# Substitutions in a nanobody against outer membrane protein A

The target is outer membrane protein A from Gammaproteobacteria.

Target sequence: MFGFDSVEPSQEFIDQLTEISSVLISYPQAQAKVVGHTDSTGSALYNQNISEHRAQAVVNKLIELGVTPTQLEWRGEGEFQPVADNNTAEGRAANRRVEITIPSFQFQE

Starting nanobody, numbered sequentially: EVQLVESGGGLVQPGGSLRLSCTTSTSISSLMIIGWYRQAPGKQRELVASIDKDGKPTYADSMKGRFTISRDNARNTVFLEMNNLTTEDTAVYYCNARLLLSEGLILAYWGQGTQVTVSS

Structure prediction before any mutation:
């Protein structure tokens, strides 16, 4: 869970990363792209840094779970790729996120 | 796991219309958001249109009202109606879906893409 200033992930979040790590370990040719995002609160520079930190935290957890670093790439997109309305509390919570993309073949197991 | 299958691309003359379809292997209402991106050669992939789980659409500013996104939840299909096409609309169009795994963690899926070519 990436609350406004929280860095402590929920057990559900960790369980989902563990499942993702299992897939990546089983398929060394797979690549995962990890992209961090923020809501529109604060400066663009601050949000770029936060989004990068979120992405790095997820990547570091995947490496801890056994994923080879060369299977992972990461970046932050700051506030500029919203998926929900930044004018509502619910929308801002949805924008504070990390997105992971893995080719669909690897996910069919 | 989510599979996305695009269809409806092809060759069309300027001023023409096409309808793209994206069929998902899961309920659209269980997805956080689903929509269309496009990528022309040598350009970055860009949002065209998306629709959230409540049916609220979002369109890229450059669309200028020519494109309409809609969904059919019963068929797990999202449509992009493209009208008054120009050569600048030539691109590969990709379906993209976002699944919320847990608070703050999203798994994103991409289709293989369907080519749209606008040429006389």
């Amino acid at each position: 869970m990436f609350g406004f200033d929280s860095v402590e992930p929920s057990q559900e979040f960790i369980d989902q990363l563990t499942e993702i790590s299992s897939v990546l370990i089983s398929y060394p040719q797979a690549q995962a792209k990890v992209v961090g995002h923020t809501d529109s609160t604060g400066s663009a520079l601050y949000n770029q840094n936060i989004s990068e930190h979120r992405a790095q935290a997820v990547v570091n957890k995947l490496i801890e779970l056994g994923v080879t670093p060369t299977q992972l790439e990461w970046r932050g997109e700051g506030e500029f790729q919203p998926v929900a309305d930044n004018n509502t509390a619910e929308g801002r919570a949805a924008n504070r996120r990390v997105e992971i993309t893995i080719p669909s073949f690897q996910f069919q197991e | 796991e989510v599979q996305l299958v695009e269809s409806g691309g092809g060759l069309v003359q300027p001023g023409g219309s096409l309808r793209l379809s994206c069929t998902t292997s899961t309920s659209i209402s269980s997805l956080m958001i689903i929509g269309w991106y496009r990528q022309a050669p040598g350009k970055q992939r860009e949002l065209v249109a998306s629709i959230d789980k409540d049916g609220k659409p979002t369109y890229a500013d450059s669309m200028k009202g020519r494109f309409t996104i809609s969904r059919d939840n019963a068929r797990n299909t999202v449509f992009l109606e493209m009208n008054n096409l120009t050569t600048e609309d030539t691109a590969v169009y990709y379906c993209n879906a976002r699944l919320l795994l847990s608070e703050g963690l999203i798994l994103a899926y991409w289709g293989q893409g369907t080519q749209v070519t606008v040429s006389s």

All structures and outcomes described here come from computational prediction of the binding interface, not from measurement.

## R98L

The nanobody's R98, in CDR3, rests against target V83 and forms a salt bridge with target E99, close to the like charge of target R97. With leucine here, the variant is predicted to bind worse. Only the V83 contact survives, which suggests that pairing with E99 is worth more than relief from the nearby positive charge.

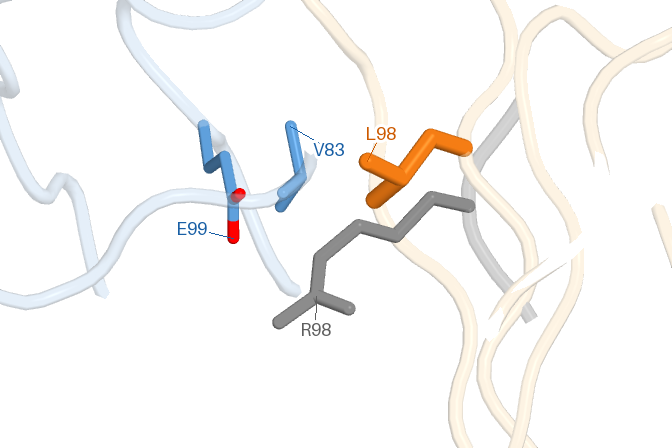
R98L, with the old side chain in gray, the new one in orange, and target V83 and E99 in blue. Only one of the repeated predictions is pictured each time, with dashes for its possible hydrogen bonds; the text counts only contacts that most of the models share.

## G104I

Binder G104 makes a backbone hydrogen bond with target V98. Isoleucine makes predicted binding far worse, and the model cannot place the nanobody reliably. A β-branched side chain may be hard to accommodate where the two backbones meet.

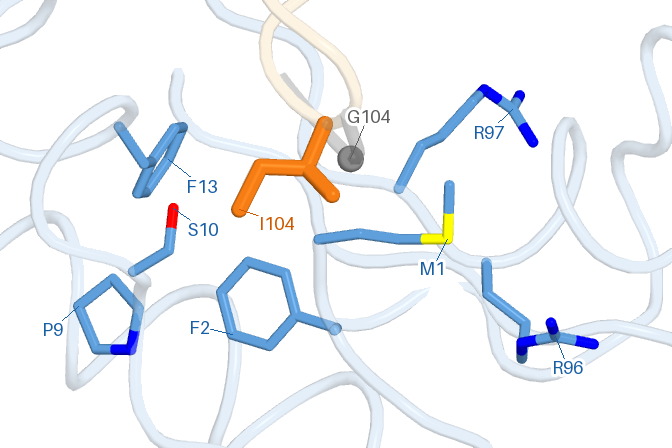
G104I among target residues including F2, F13, R96 and R97.

## S102V

Binder S102 lies against E12 on a target helix. The valine variant is predicted to bind better and becomes the current lead. V102 keeps that contact and also reaches target F13 and Q16, probably because its methyl groups cover this partly nonpolar helix face better than a small hydroxyl does.

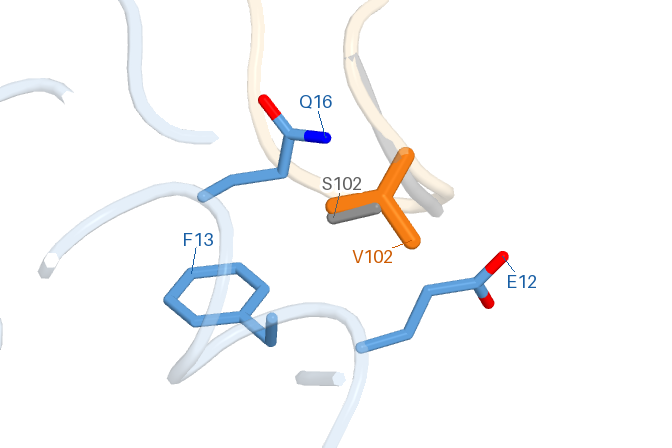
S102V beside target E12, F13 and Q16.

## L101T

Threonine replaces binder L101, which leans on target Q16. Predicted binding is worse than for the current lead. T101 still touches Q16, but binder R98 loses its packing against target V83 and E99, and binder L105 loses target L17. Leucine may therefore help seat the whole loop.

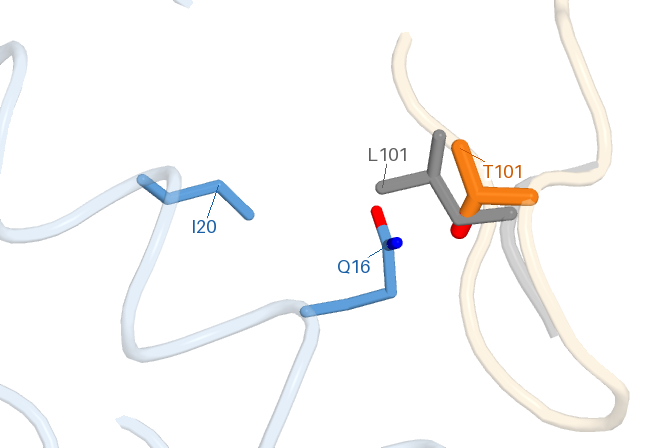
L101T with target Q16 and I20.

## I106A

Binder I106 lies across target R97 and E99, while its backbone hydrogen-bonds to V98 and I100 in the same target strand. Cut back to alanine, it gives a variant predicted to bind far worse. No dependable binding geometry emerges, so the backbone pairing plausibly needs support from a larger, strand-favoring side chain.

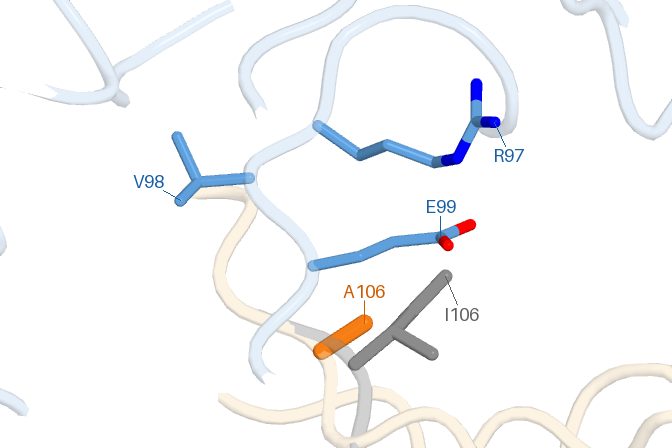
I106A next to target R97, V98 and E99.

## R98I

This substitution puts isoleucine in place of binder R98, the partner of target V83 and E99. The variant is predicted to bind far worse, and its position on the target is uncertain. Like leucine, isoleucine cannot form the salt bridge, and its different branching may account for the heavier penalty.

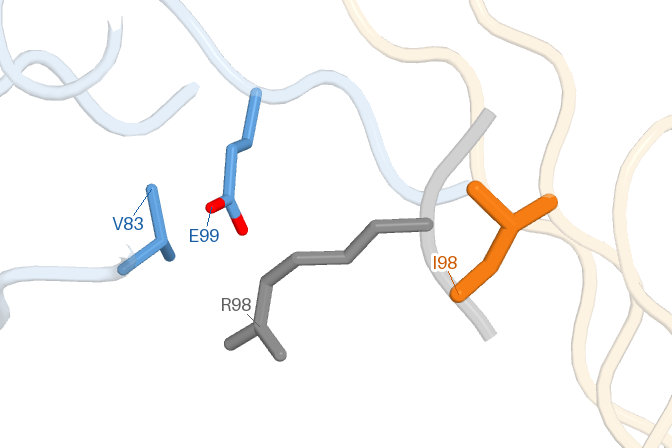
R98I with target V83 and E99.

## R98K/I106V

Two binder residues change together: R98, which contacts target V83 and E99, and I106, which covers target R97 and E99. The pair is predicted to bind better, making S102V/R98K/I106V the current lead.

K98 retains the packing and salt bridge without the close approach to target R97. V106 preserves isoleucine's contacts and backbone bonds, and binder M32 in CDR1 now meets target A94. Reduced repulsion or a closer fit could explain the gain, but neither substitution can be credited alone.

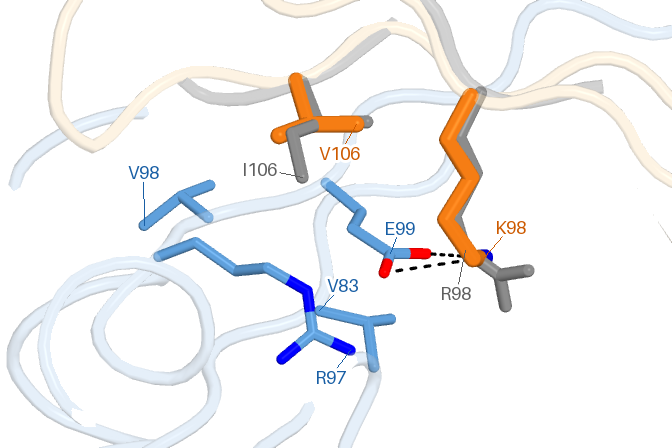
R98K/I106V with target V83, R97, V98 and E99.

## L101Y

Binder L101, in contact with target Q16, becomes tyrosine. This variant is predicted to bind worse. Y101 still meets Q16, but binder V102 no longer does, while binder E103 gains a hydrogen bond to target S10 and contact with target F13. The ring seems to shift the loop at a cost these additions do not repay.

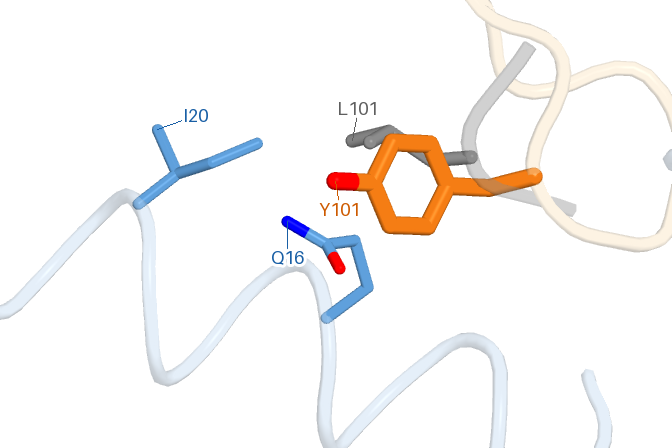
L101Y near target Q16 and I20.

## L101E/L107D

Acidic residues replace binder L101 and L107, which touch target Q16 and I100 respectively. The prediction is for far worse binding, with no reliably defined complex. Stripping water from carboxylates at sites suited to leucine is a likely cost, although the two effects cannot be separated.

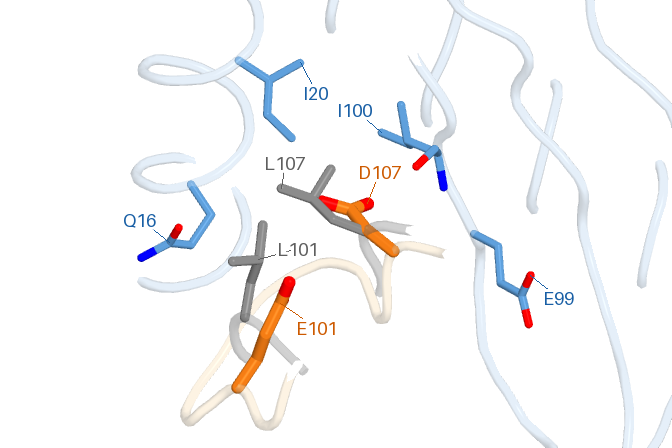
L101E/L107D laid onto the earlier design's pose, with target Q16, I20, E99 and I100.

## G104E/A108K

Binder G104 and A108 bond through their backbones to target V98 and I100 respectively. With glutamate and lysine in their places, the nanobody is predicted to bind far worse.

Both backbone bonds persist. E104 contacts target M1 and F2 and hydrogen-bonds to the F2 backbone, while K108 touches target T101 and forms a salt bridge with target E99. Binder K98 again lies near target R97. These mostly favorable-looking contacts do not explain so large a loss, though partial burial of the new charges might contribute.

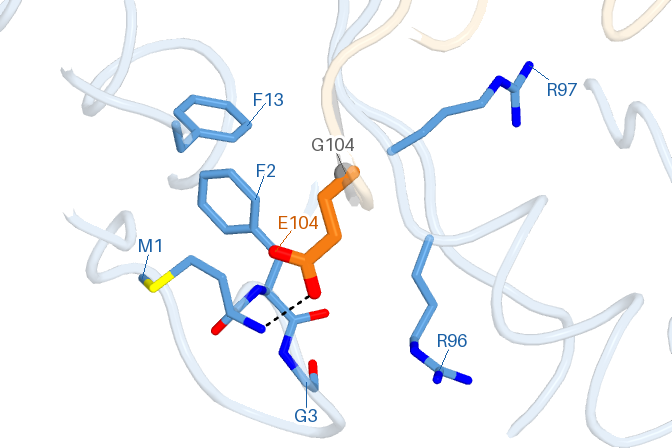
G104E among target residues including M1, F2, R96 and R97.

## L105Q

Binder L105 nestles among target F13, L17 and I100. Glutamine leaves the variant predicted to bind far worse, without a trustworthy docked arrangement. Its size is similar to leucine's, so the likely problem is a polar amide in a hydrophobic pocket between helix and strand.

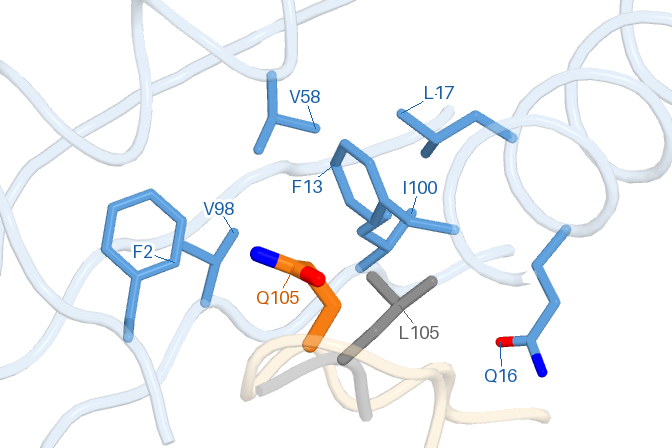
L105Q with surrounding target residues including F13, L17 and I100.

## L105Y

Tyrosine now replaces the same binder leucine amid target F13, L17 and I100. Predicted binding is worse. Y105 keeps F13 but trades the other two for target V58 and V98, and binder V106 loses contact with target R97. The larger ring apparently sits differently in the pocket and disturbs its neighbor.

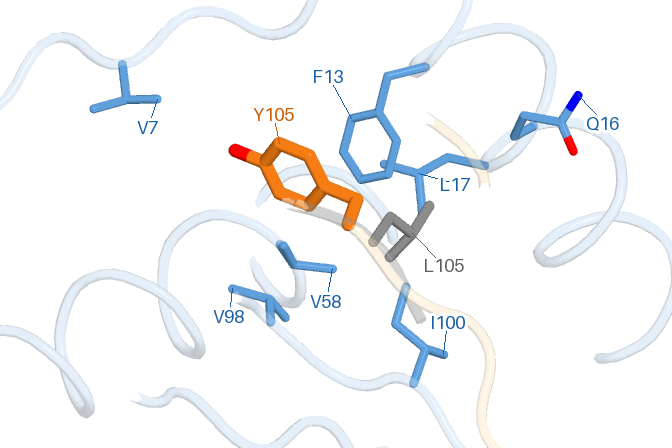
L105Y among target residues including F13, L17, V58, V98 and I100.

## L101Q

Glutamine takes the place of binder L101 against target Q16. The result is a variant predicted to bind worse. Q101 keeps the contact and adds a hydrogen bond to Q16, but such a bond may do little more than replace bonds to water, while leucine's nonpolar surface is lost.

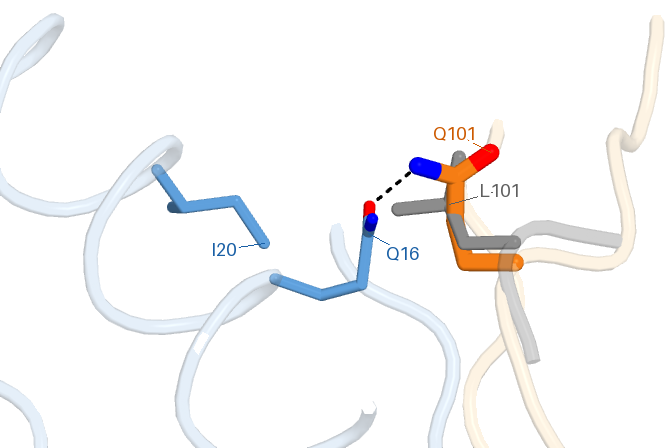
L101Q beside target Q16 and I20.

## L107H

Binder L107, which sits against target I100, is changed to histidine. The variant is predicted to bind worse than the current lead. H107 only grazes target I100, T101 and I102, suggesting that a flat, polar ring cannot reproduce leucine's aliphatic packing.

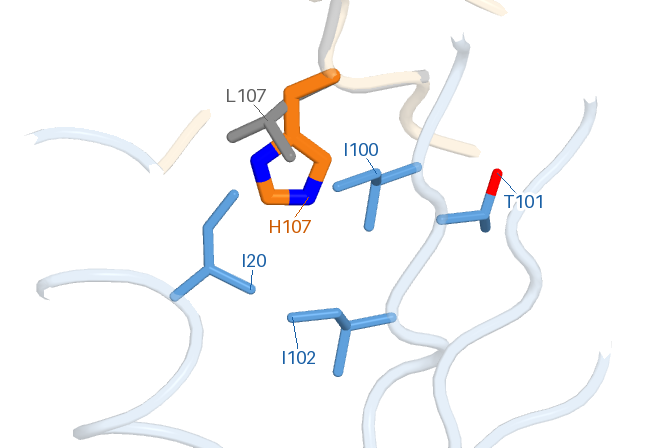
L107H with target I20, I100, T101 and I102.

## G104L

Leucine is introduced at binder G104, the backbone partner of target V98. Binding is predicted to be worse. The hydrogen bond remains, L104 touches target F2, R96 and R97, and binder E103 picks up target S10 and F13. The added contacts do not account for the loss, but glycine may permit a backbone shape that larger residues strain.

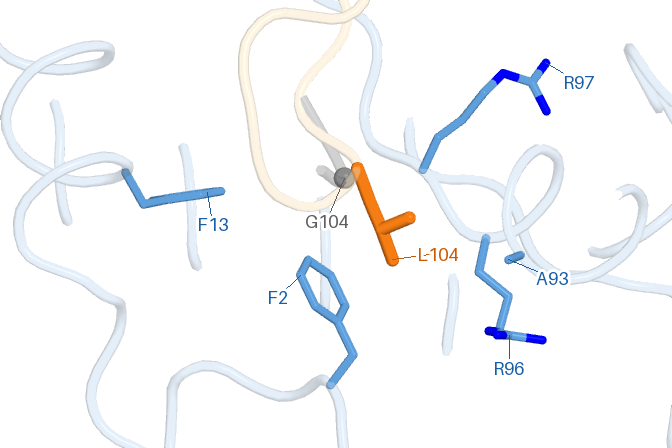
G104L near target F2, F13, A93, R96 and R97.

## I33E

Binder I33, in CDR1, makes only glancing contact with target V83. Glutamate here is predicted to bind worse. E33 touches V83 just as lightly, so the contacts offer no clear explanation.

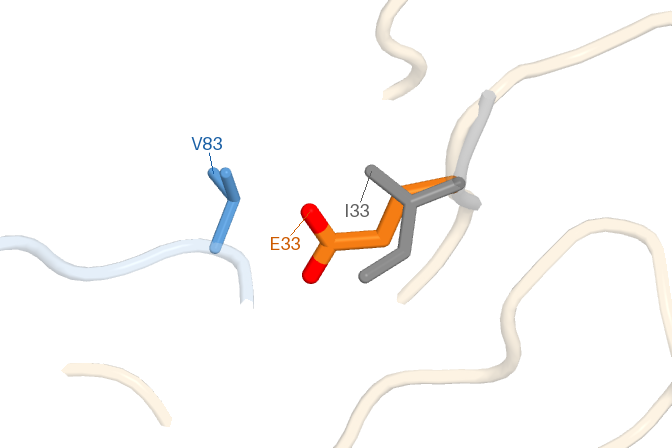
I33E and target V83.

## L101W/G104R

Tryptophan replaces binder L101 beside target Q16, and arginine replaces binder G104 opposite target V98. Together they are predicted to bind far worse, and the model finds no convincing placement. Crowding at either site is plausible, in line with the earlier single substitutions to larger residues.

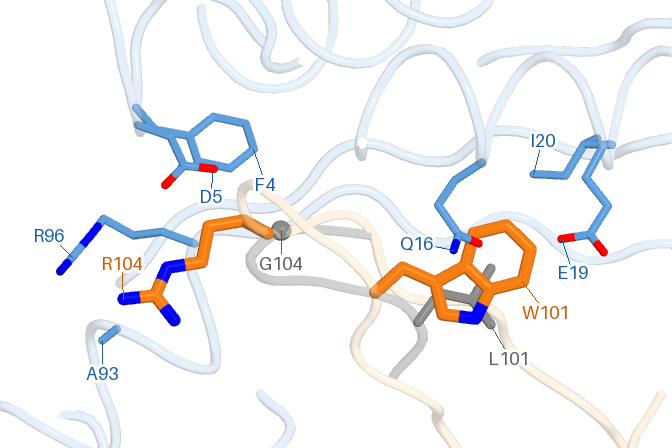
L101W/G104R with target residues including Q16, E19, I20, A93 and R96.

## A108V

Binder A108 engages the target through a backbone hydrogen bond to I100. With valine, the nanobody is predicted to bind better, and the substitution joins the current lead. V108 keeps the bond and adds packing against target E99. That contact and valine's preference for extended backbones probably outweigh the renewed closeness of binder K98 to target R97.

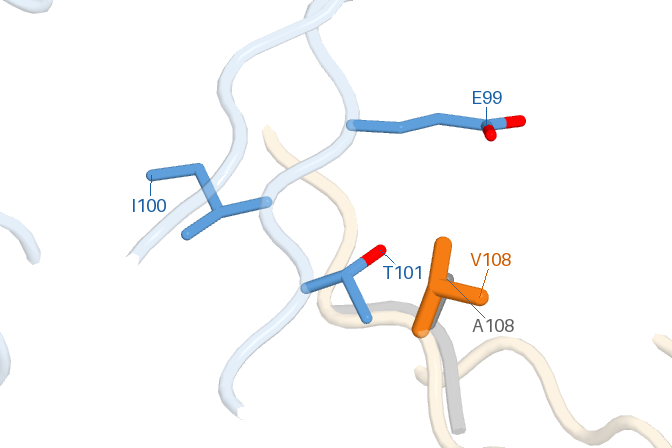
A108V alongside target E99, I100 and T101.

## L101Y

Tyrosine again replaces binder L101 against target Q16, this time with V108 in the binder. The variant is predicted to bind worse. Y101 retains the Q16 contact, leaving the cause unclear, but leucine is preferred in both backgrounds.

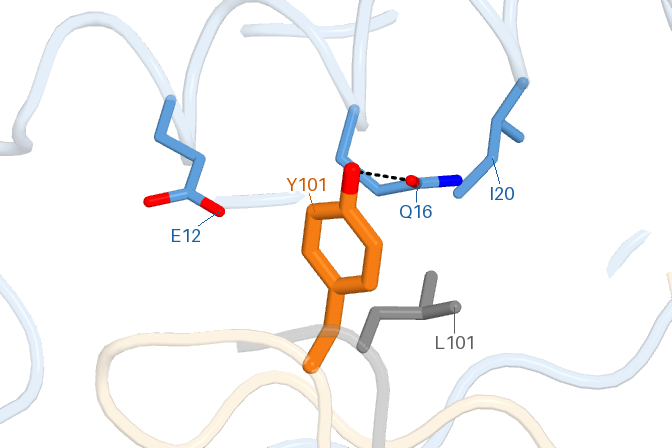
L101Y with target E12, Q16 and I20.

## R98K/S102V/I106V/A108V

The best design overall carries these four CDR3 substitutions. It is predicted to bind far better than the starting nanobody, and its interface is modelled with confidence.

Final sequence: EVQLVESGGGLVQPGGSLRLSCTTSTSISSLMIIGWYRQAPGKQRELVASIDKDGKPTYADSMKGRFTISRDNARNTVFLEMNNLTTEDTAVYYCNAKLLLVEGLVLVYWGQGTQVTVSS

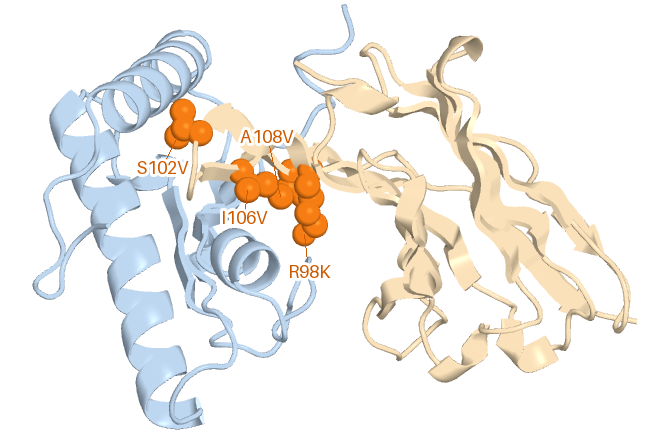
The whole final complex, with the target in pale blue, the binder in pale orange, and side chains that differ from the start as orange spheres.

## What the target wants from a binder

The predictions favor a CDR3 that pairs with the target strand at V98 and I100, using the backbones of binder positions 104, 106 and 108. Glycine is preferred at 104, and compact β-branched residues suit 106 and 108, where alanine does less well.

Aliphatic side chains support this pairing. Binder L105 fills the pocket formed by target F13, L17 and I100, and binder L107 also covers I100. Binder L101 and V102 lie against the target helix around Q16. At binder position 98, a positive side chain that reaches target E99 is favored, with lysine in the best design.

The predictions argue against removing that charge, adding bulk at binder 104, placing glutamate at binder 33, or exchanging the contacting leucines for polar, charged or aromatic residues. Extra contacts alone are a poor guide: the predicted gains come from modest changes in shape that preserve the backbone pairing and salt bridge.